Q: The target is the PknH-like extracellular domain protein from Mycobacterium.

Target sequence: MNADSLIVSLDDVRRIAGVAALTDASRPAVQPKHFTSDAPGPCASVSDQQAIFDDHWTQFRSVAYSGDSYSGVGDVKIRAVADVVQSVGVYPTNDAARATFDRLVPDLKACPGLHARNYDFTVQQPDASTVVLEFPGRSPWKTAYRVKSSVLVNVAALGFSQAEQTAETVLQNITDRIK

Starting binder: GPKVKLVEVPGYEPVIEGNLTDDDRKQIQDAIDYILENNDELGQIFEIVLRDADGEIIYRQYVVIVDAADPDN

Predicted structure:
């Protein structure tokens, strides 16, 4: 299975999100990135790709479509954020992908109990293979994780009114491509 | 009072160096004020970044526009 074939195209994501300004100016990542943060232990699994995907994958792709605009005041840079991020890891076996997902789930469930600043979400698990984070307030932000066959998928969408629906639809489109 | 305000985006850890100067903090506040003066769409997200002379990030925060009248915000 080819990780590139699982990624939903820019044109499809623009249509799903209702954001024509999205671009693919960033190069696809082929290895999980470590995002520098002060996230306490299990909370790293929210967004740190190395924590989410571990190192047992055989192929990895992460593609970000962004509709960013830039401004500034003095030396401060301001970016208006509109992002859809798709990340897929292909593993040697179904059991390897499942094990990675199963390790992730307890971390995500434990994170809110630490009462760390900015990690006060709830965890929804609509089925045994899917986790979705629900954040309080009216933030247009959604992140979801799903395992199917030998593939772990993470989709995040943020910064626009249709972000939640976009993350769900993109996740389903990726999932439907997994044999 | 104002119709909207900025709050931190949940799940994003800020970068805030302990040695920010008063001038740095004033510039950051001016950037926050600029965002609120020019934007009122609920759910818009902004990244605010200040770098030092070496190009290292000494302040980064993600904020979102929310309804100031909503007690959950």
């Amino acid at each position: 299975m080819n990780a590139d074939s699982l990624i939903v195209s820019l044109d499809d994501v623009r249509r799903i999100a209702g954001v024509a300004a999205l671009t693919d100016a960033s190069r696809p990542a082929v290895q999980p990135k470590h995002f520098t943060s002060d996230a306490p232990g299990p909370c790293a699994s929210v967004s740190d790709q190395q924590a989410i995907f571990d190192d047992h994958w055989t192929q990895f792709r992460s593609v970000a479509y962004s509709g960013d605009s830039y401004s500034g005041v003095g030396d401060v840079k301001i970016r208006a954020v509109a992002d859809v991020v798709q990340s897929v890891g292909v593993y040697p076996t179904n059991d390897a992908a499942r094990a990675t997902f199963d390790r992730l789930v307890p971390d995500l469930k434990a994170c809110p109990g630490l009462h760390a600043r900015n990690y006060d979400f709830t965890v929804q698990q609509p089925d045994a293979s899917t986790v979705v984070l629900e954040f309080p307030g009216r933030s247009p932000w959604k992140t979801a994780y799903r395992v199917k066959s030998s593939v772990l998928v993470n989709v995040a969408a943020l910064g626009f009114s249709q972000a939640e629906q976009t993350a769900e639809t993109v996740l389903q489109n990726i999932t439907d491509r997994i044999k | 009072g104002p119709k909207v305000k900025l709050v931190e985006v949940p799940g994003y850890e800020p970068v805030i160096e302990g040695n920010l100067t008063d001038d740095d903090r004033k510039q950051i506040q001016d950037a926050i004020d600029y965002i609120l003066e020019n934007n009122d769409e609920l759910g818009q997200i902004f990244e605010i970044v200040l770098r030092d002379a070496d190009g290292e990030i000494i302040y980064r925060q993600y904020v979102v526009i929310v309804d100031a009248a909503d007690p959950d915000n």

A: All structures and binding changes here are computed predictions, unconfirmed by measurement.

Q: Does L42F strengthen or weaken the complex?

A: Neither, as predicted, so the baseline stays. The binder's loop residue L42 has no stable target contact, and phenylalanine only grazes the target's R138, probably burying too little to matter.

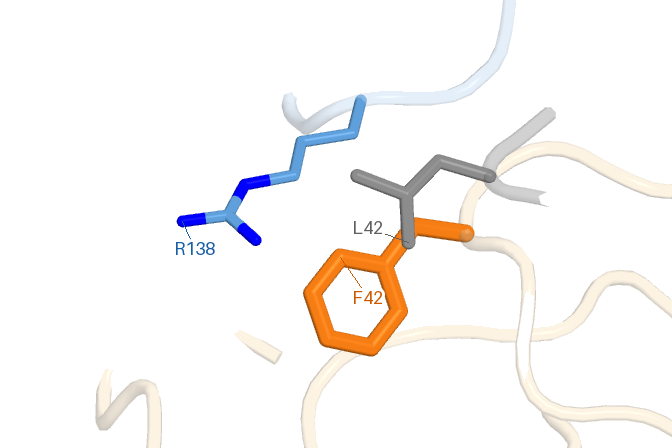
L42F beside the target's R138, with the old side chain gray, the new one orange and target residues blue. Dashes in these pictures mark polar contacts in a single prediction; the description keeps to bonds found in a majority of the models.

Q: Give me a call on L42F+F46S+E47N+L50F: keep, cut, or indifferent?

A: Cut; predicted binding is far worse, with no reliable pose. In the baseline's second strand, F46 packs against the target's I78 and A80, E47 forms a salt bridge with R79, and L50 meets D75 and V76. Serine sheds hydrophobic bulk and asparagine sheds charge, but neither can be blamed alone.

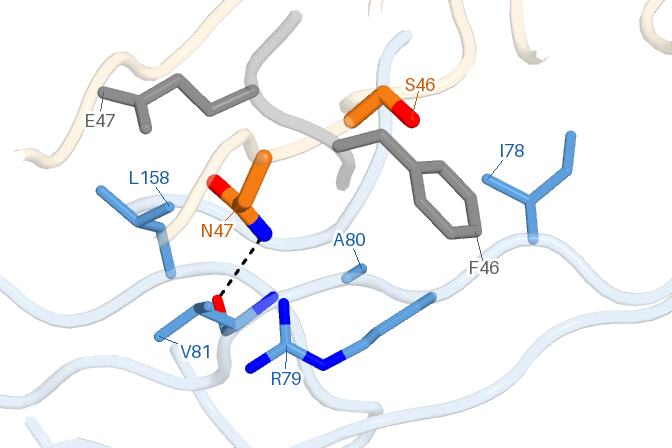
E47N and F46S with the target's I78, R79, A80 and V81.

Q: Does I45V leave binding intact?

A: Yes, and it improves predicted binding, becoming the baseline. In strand 2, valine keeps isoleucine's backbone hydrogen bond to the target's V81 and its packing against V81, L158 and G159, while adding P140. The binder's P10 and Y12 gain hydrogen bonds to the target's W141 and S47. The smaller side chain may let that loop settle closer.

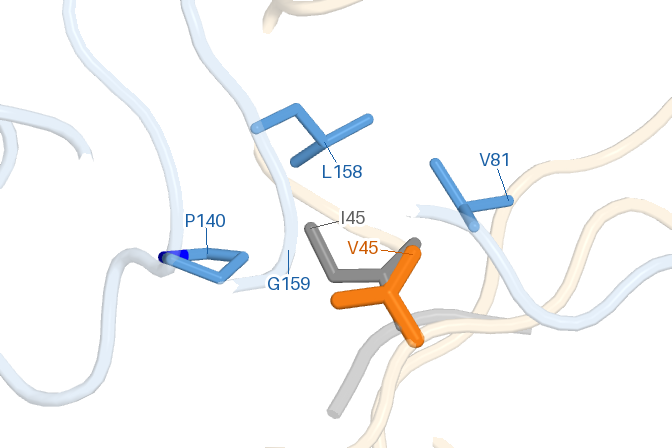
I45V with the target's V81, P140, L158 and G159.

Q: What happens if we go with Y62P?

A: Predicted binding gets weaker. Tyrosine in strand 3 rests on the target's V81 and L158, whereas proline makes no lasting contact. Lacking a backbone NH, proline may also disrupt the strand.

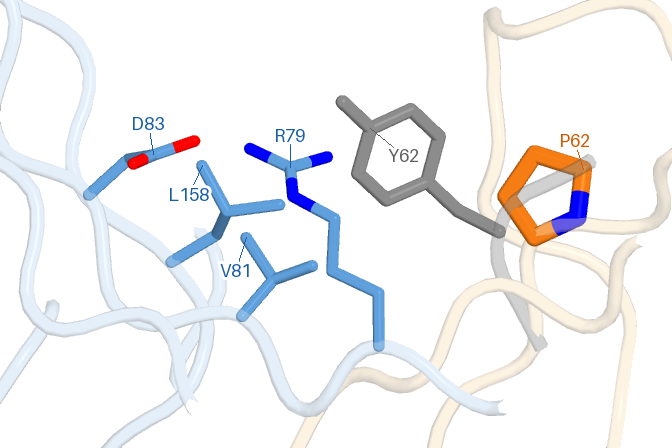
Y62P with the target's R79, V81, D83 and L158.

Q: Does G11I+I28W+Y34M+E47D strengthen or weaken the complex?

A: It weakens the modelled complex. In the binder's loop, I11 packs against the target's W141 and L158 but loses glycine's backbone hydrogen bond to N118. In the helix, W28 leans more on the target's V76, and M34 still meets V73. D47 retains the R79 salt bridge. Disturbing the loop may outweigh the added packing, though no swap is isolated.

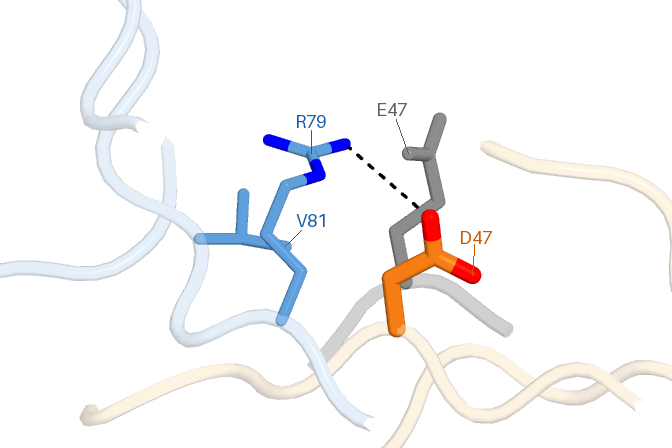
E47D with the target's R79 and V81.

Q: Keep, cut, or indifferent on G11L+D30F+E47D+Y62V?

A: Cut; predicted binding falls sharply, and no placement is trustworthy. The binder's G11 again gives way to a bulky residue, and Y62 loses the ring that covers the target's V81 and L158. Either could matter, as could shortening the R79 partner E47 or replacing helix residue D30, which only brushes the target's V73.

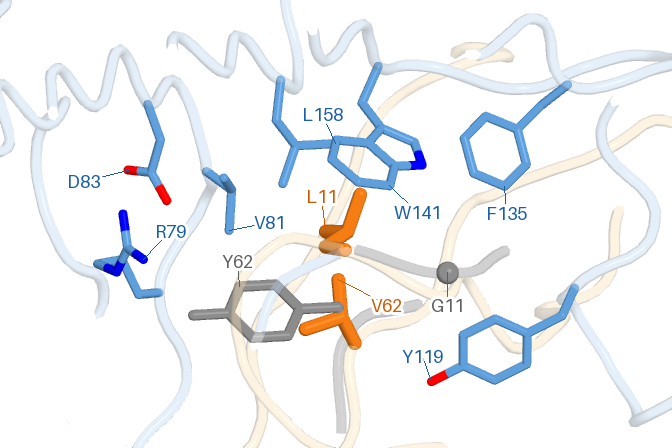
G11L and Y62V, laid onto the baseline's pose, with the target's V81, Y119, W141 and L158.

Q: Does E13M+V15K+I48L+Q61V leave binding intact?

A: Yes, essentially untouched in the prediction, so the baseline stands. The binder's M13 and L48 turn glancing contacts into packing against the target's F35 and V76, while position 61 stays off the interface. However, K15 puts positive charge near the target's R117, and the loop's hydrogen bonds to W141 and S47 disappear. Gains and losses may cancel.

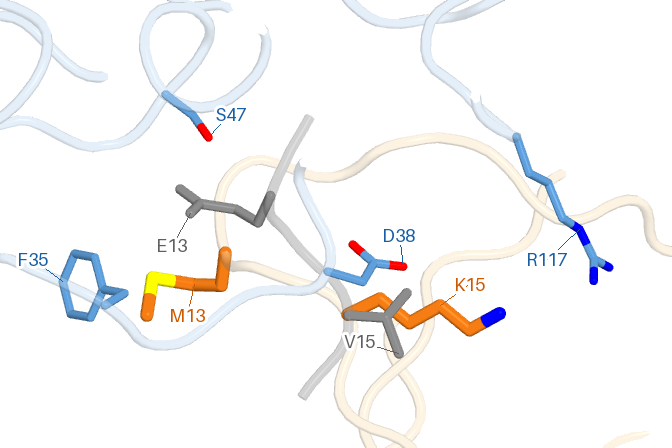
V15K and E13M with the target's F35, D38, S47 and R117.

Q: What happens with E8P+F46Y+E47D+Y62E?

A: Predicted binding gets much weaker, without a dependable pose. Proline cannot make the binder's E8 salt bridge to the target's R117, and glutamate replaces Y62's aromatic packing with charge. The subtler strand swaps alter side chains facing the target's I78, R79 and A80. Their separate effects are unknown.

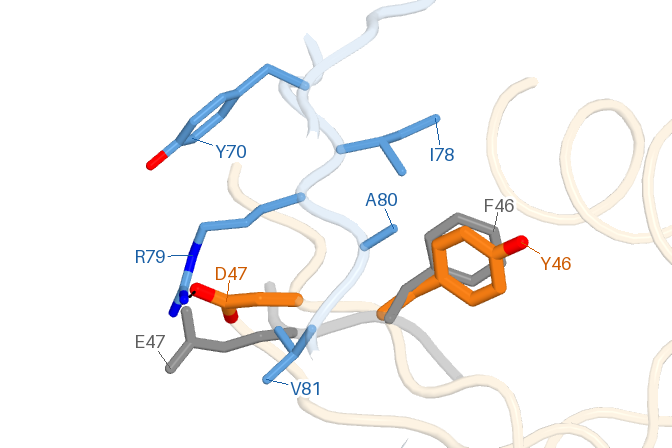
E47D and F46Y with the target's Y70, I78, R79 and A80.

Q: Does Y12F strengthen or weaken the complex?

A: Neither, by prediction, so it is not carried forward. The binder's Y12 hydrogen-bonds to the target's S47 and D83 and packs against W141 and L158. Phenylalanine keeps L158 and gains a backbone hydrogen bond to N118, suggesting the hydroxyl is dispensable here.

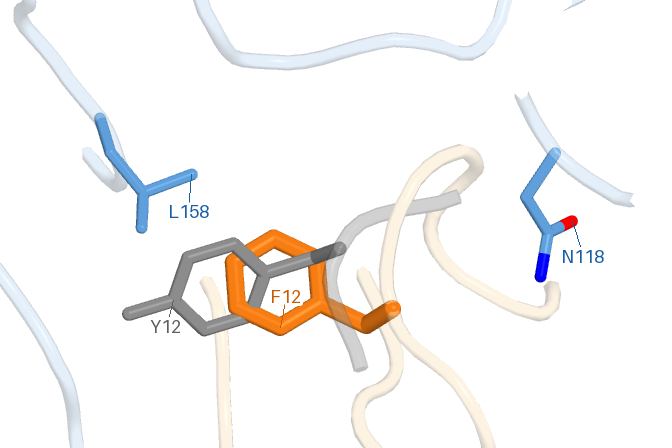
Y12F with the target's N118 and L158, the old binder laid onto the new pose.

Q: Your call on E13R+P14S+Y62R+N73H: keep, cut, or indifferent?

A: Cut; predicted binding worsens. The binder's R13 and R62 form salt bridges with the target's D38 and D83, but also approach its R117 and R79, where repulsion may offset the gain. S14 loses proline's packing against the target's F35 and S37, and the terminal H73 merely skims P136.

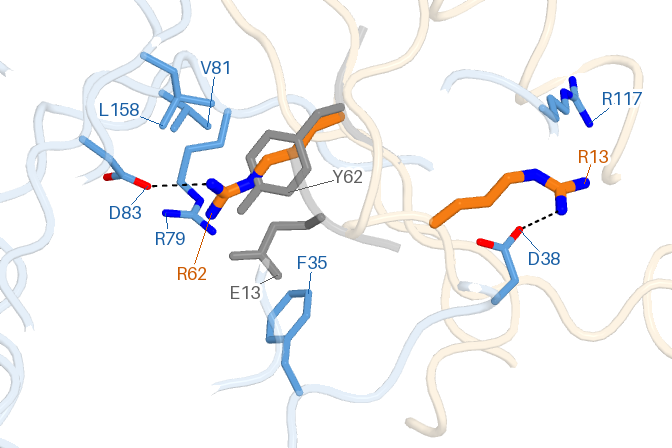
Y62R and E13R with the target's D38, R79, D83 and R117.

Q: Does E8D leave binding intact?

A: Yes, predicted binding is about level, and the baseline remains. The shorter loop side chain loses glutamate's salt bridge to the target's R117 and hydrogen bond to N118, and the pose shifts. Those bonds appear nonessential, perhaps because they are exposed to water.

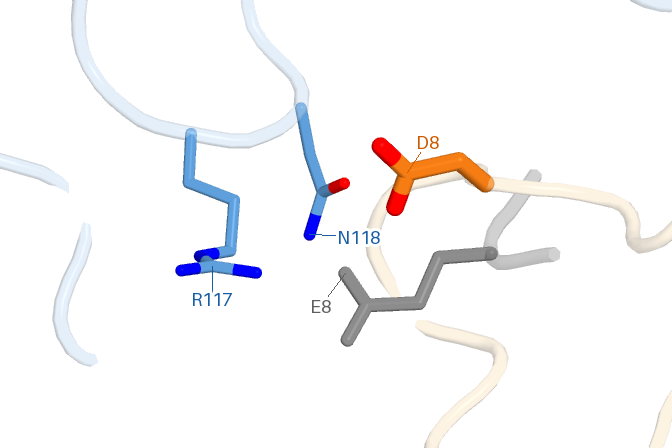
E8D with the target's R117 and N118.

Q: What happens if we go with V9D?

A: Predicted binding improves, making this the baseline. Valine in the loop packs against the target's P140 and W141; aspartate keeps W141, adds F135 and hydrogen-bonds to S139. The pose shifts, bringing the binder's P10 against the target's Y119, though some hydrogen bonds from the binder's E8 and Y12 are lost. A small polar group seems to suit this partly polar patch.

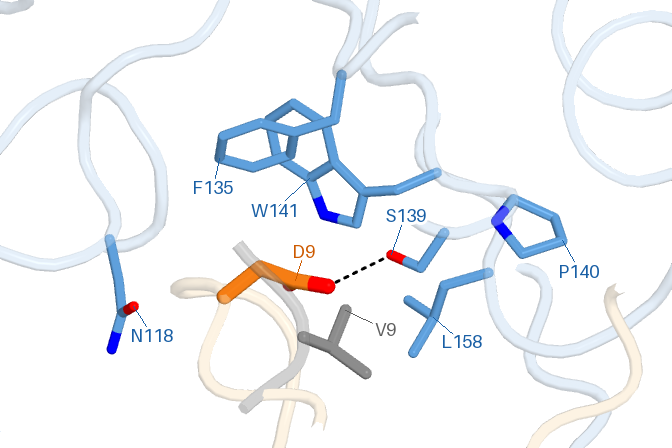
V9D with the target's F135, S139, P140 and W141.

Q: Does I48L strengthen or weaken the complex?

A: It greatly weakens the predicted complex. Isoleucine in strand 2 only grazes the target's V76 and K77, and leucine packs against V76. Yet the binder's D9 and P10 lose packing against the target's W141, Y119 and F135. Local contacts don't explain this, and the swap was tolerated in a combination on an earlier baseline.

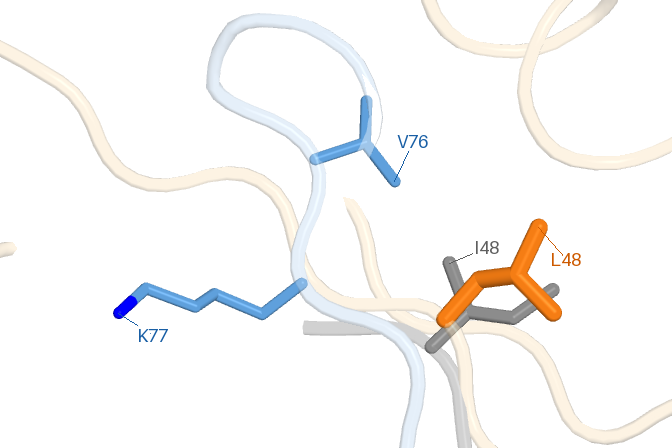
I48L with the target's V76 and K77.

Q: Keep, cut, or indifferent on E13Q?

A: Cut; predicted binding is far worse. Neither side chain at this loop position holds a target contact. The binder's Y12 regains its hydrogen bond to the target's D83, but D9 and P10 again lose their aromatic packing. Why removing this charge does that is unclear.

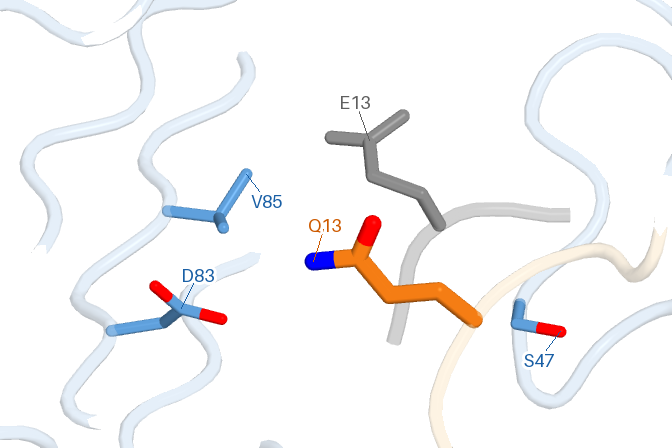
E13Q with the target's S47, D83 and V85, the old binder laid onto the new pose.

Q: Does E13Q+G18K+V49T+Q61I leave binding intact?

A: Yes, and predicted binding improves, giving a new baseline. The binder's Q13 now packs against the target's F35, and T49 keeps valine's backbone hydrogen bond to K77. Positions 18 and 61 remain off the interface. The binder's Y12 gains contacts with the target's S139, P140 and G159, while F46 loses I78. Since E13Q alone fares badly, the gain depends on its companions, though which is unresolved.

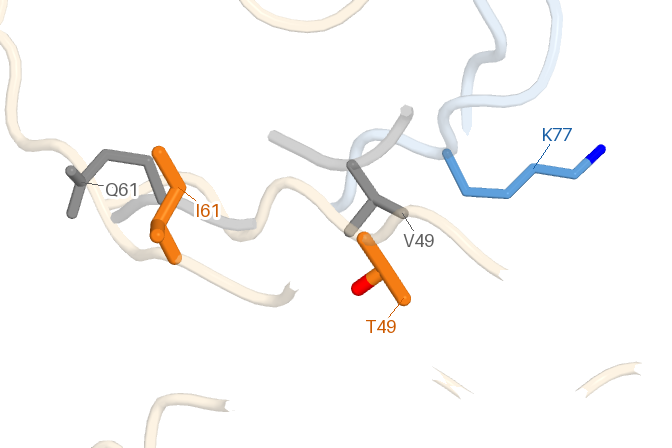
V49T and Q61I with the target's K77.

Q: Which design is best overall?

A: That one, carrying V9D+E13Q+G18K+I45V+V49T+Q61I, with a confident interface and predicted binding far better than the start.

Final binder: GPKVKLVEDPGYQPVIEKNLTDDDRKQIQDAIDYILENNDELGQVFEITLRDADGEIIYRIYVVIVDAADPDN

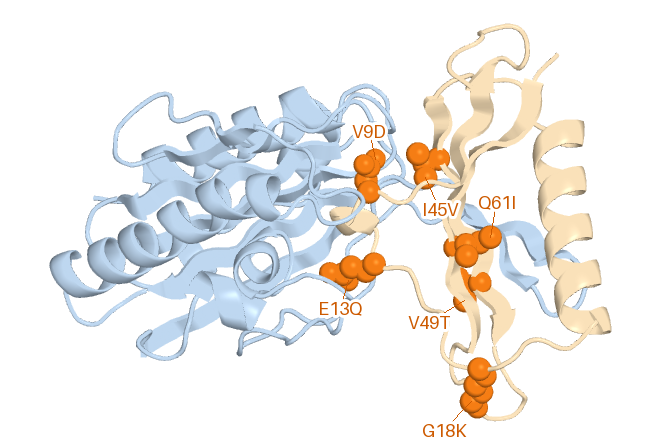
The final complex, target pale blue and binder pale orange, with side chains that differ from the start as orange spheres.

Q: What does this target want from a binder?

A: The predictions favor a strand whose positions 45, 47 and 49 pair by backbone with the target's V81, R79 and K77. They favor compact valine at 45, a hydrophobic ring at 46 and an acid at 47 facing R79. Tyrosine at 62 covers the target's V81, and the helix's A31, Y34 and I35 cover its I78.

In the binder's loop, they favor aspartate at 9 by the target's R138 and S139, proline at 10 against Y119, F135 and W141, and an aromatic at 12 against L158.

They disfavor proline at 62 and, on the later baseline, lone I48L or E13Q swaps. Bulk at 11 and positive charge near the target's R79 or R117 also look unhelpful, though that evidence comes only from combined swaps.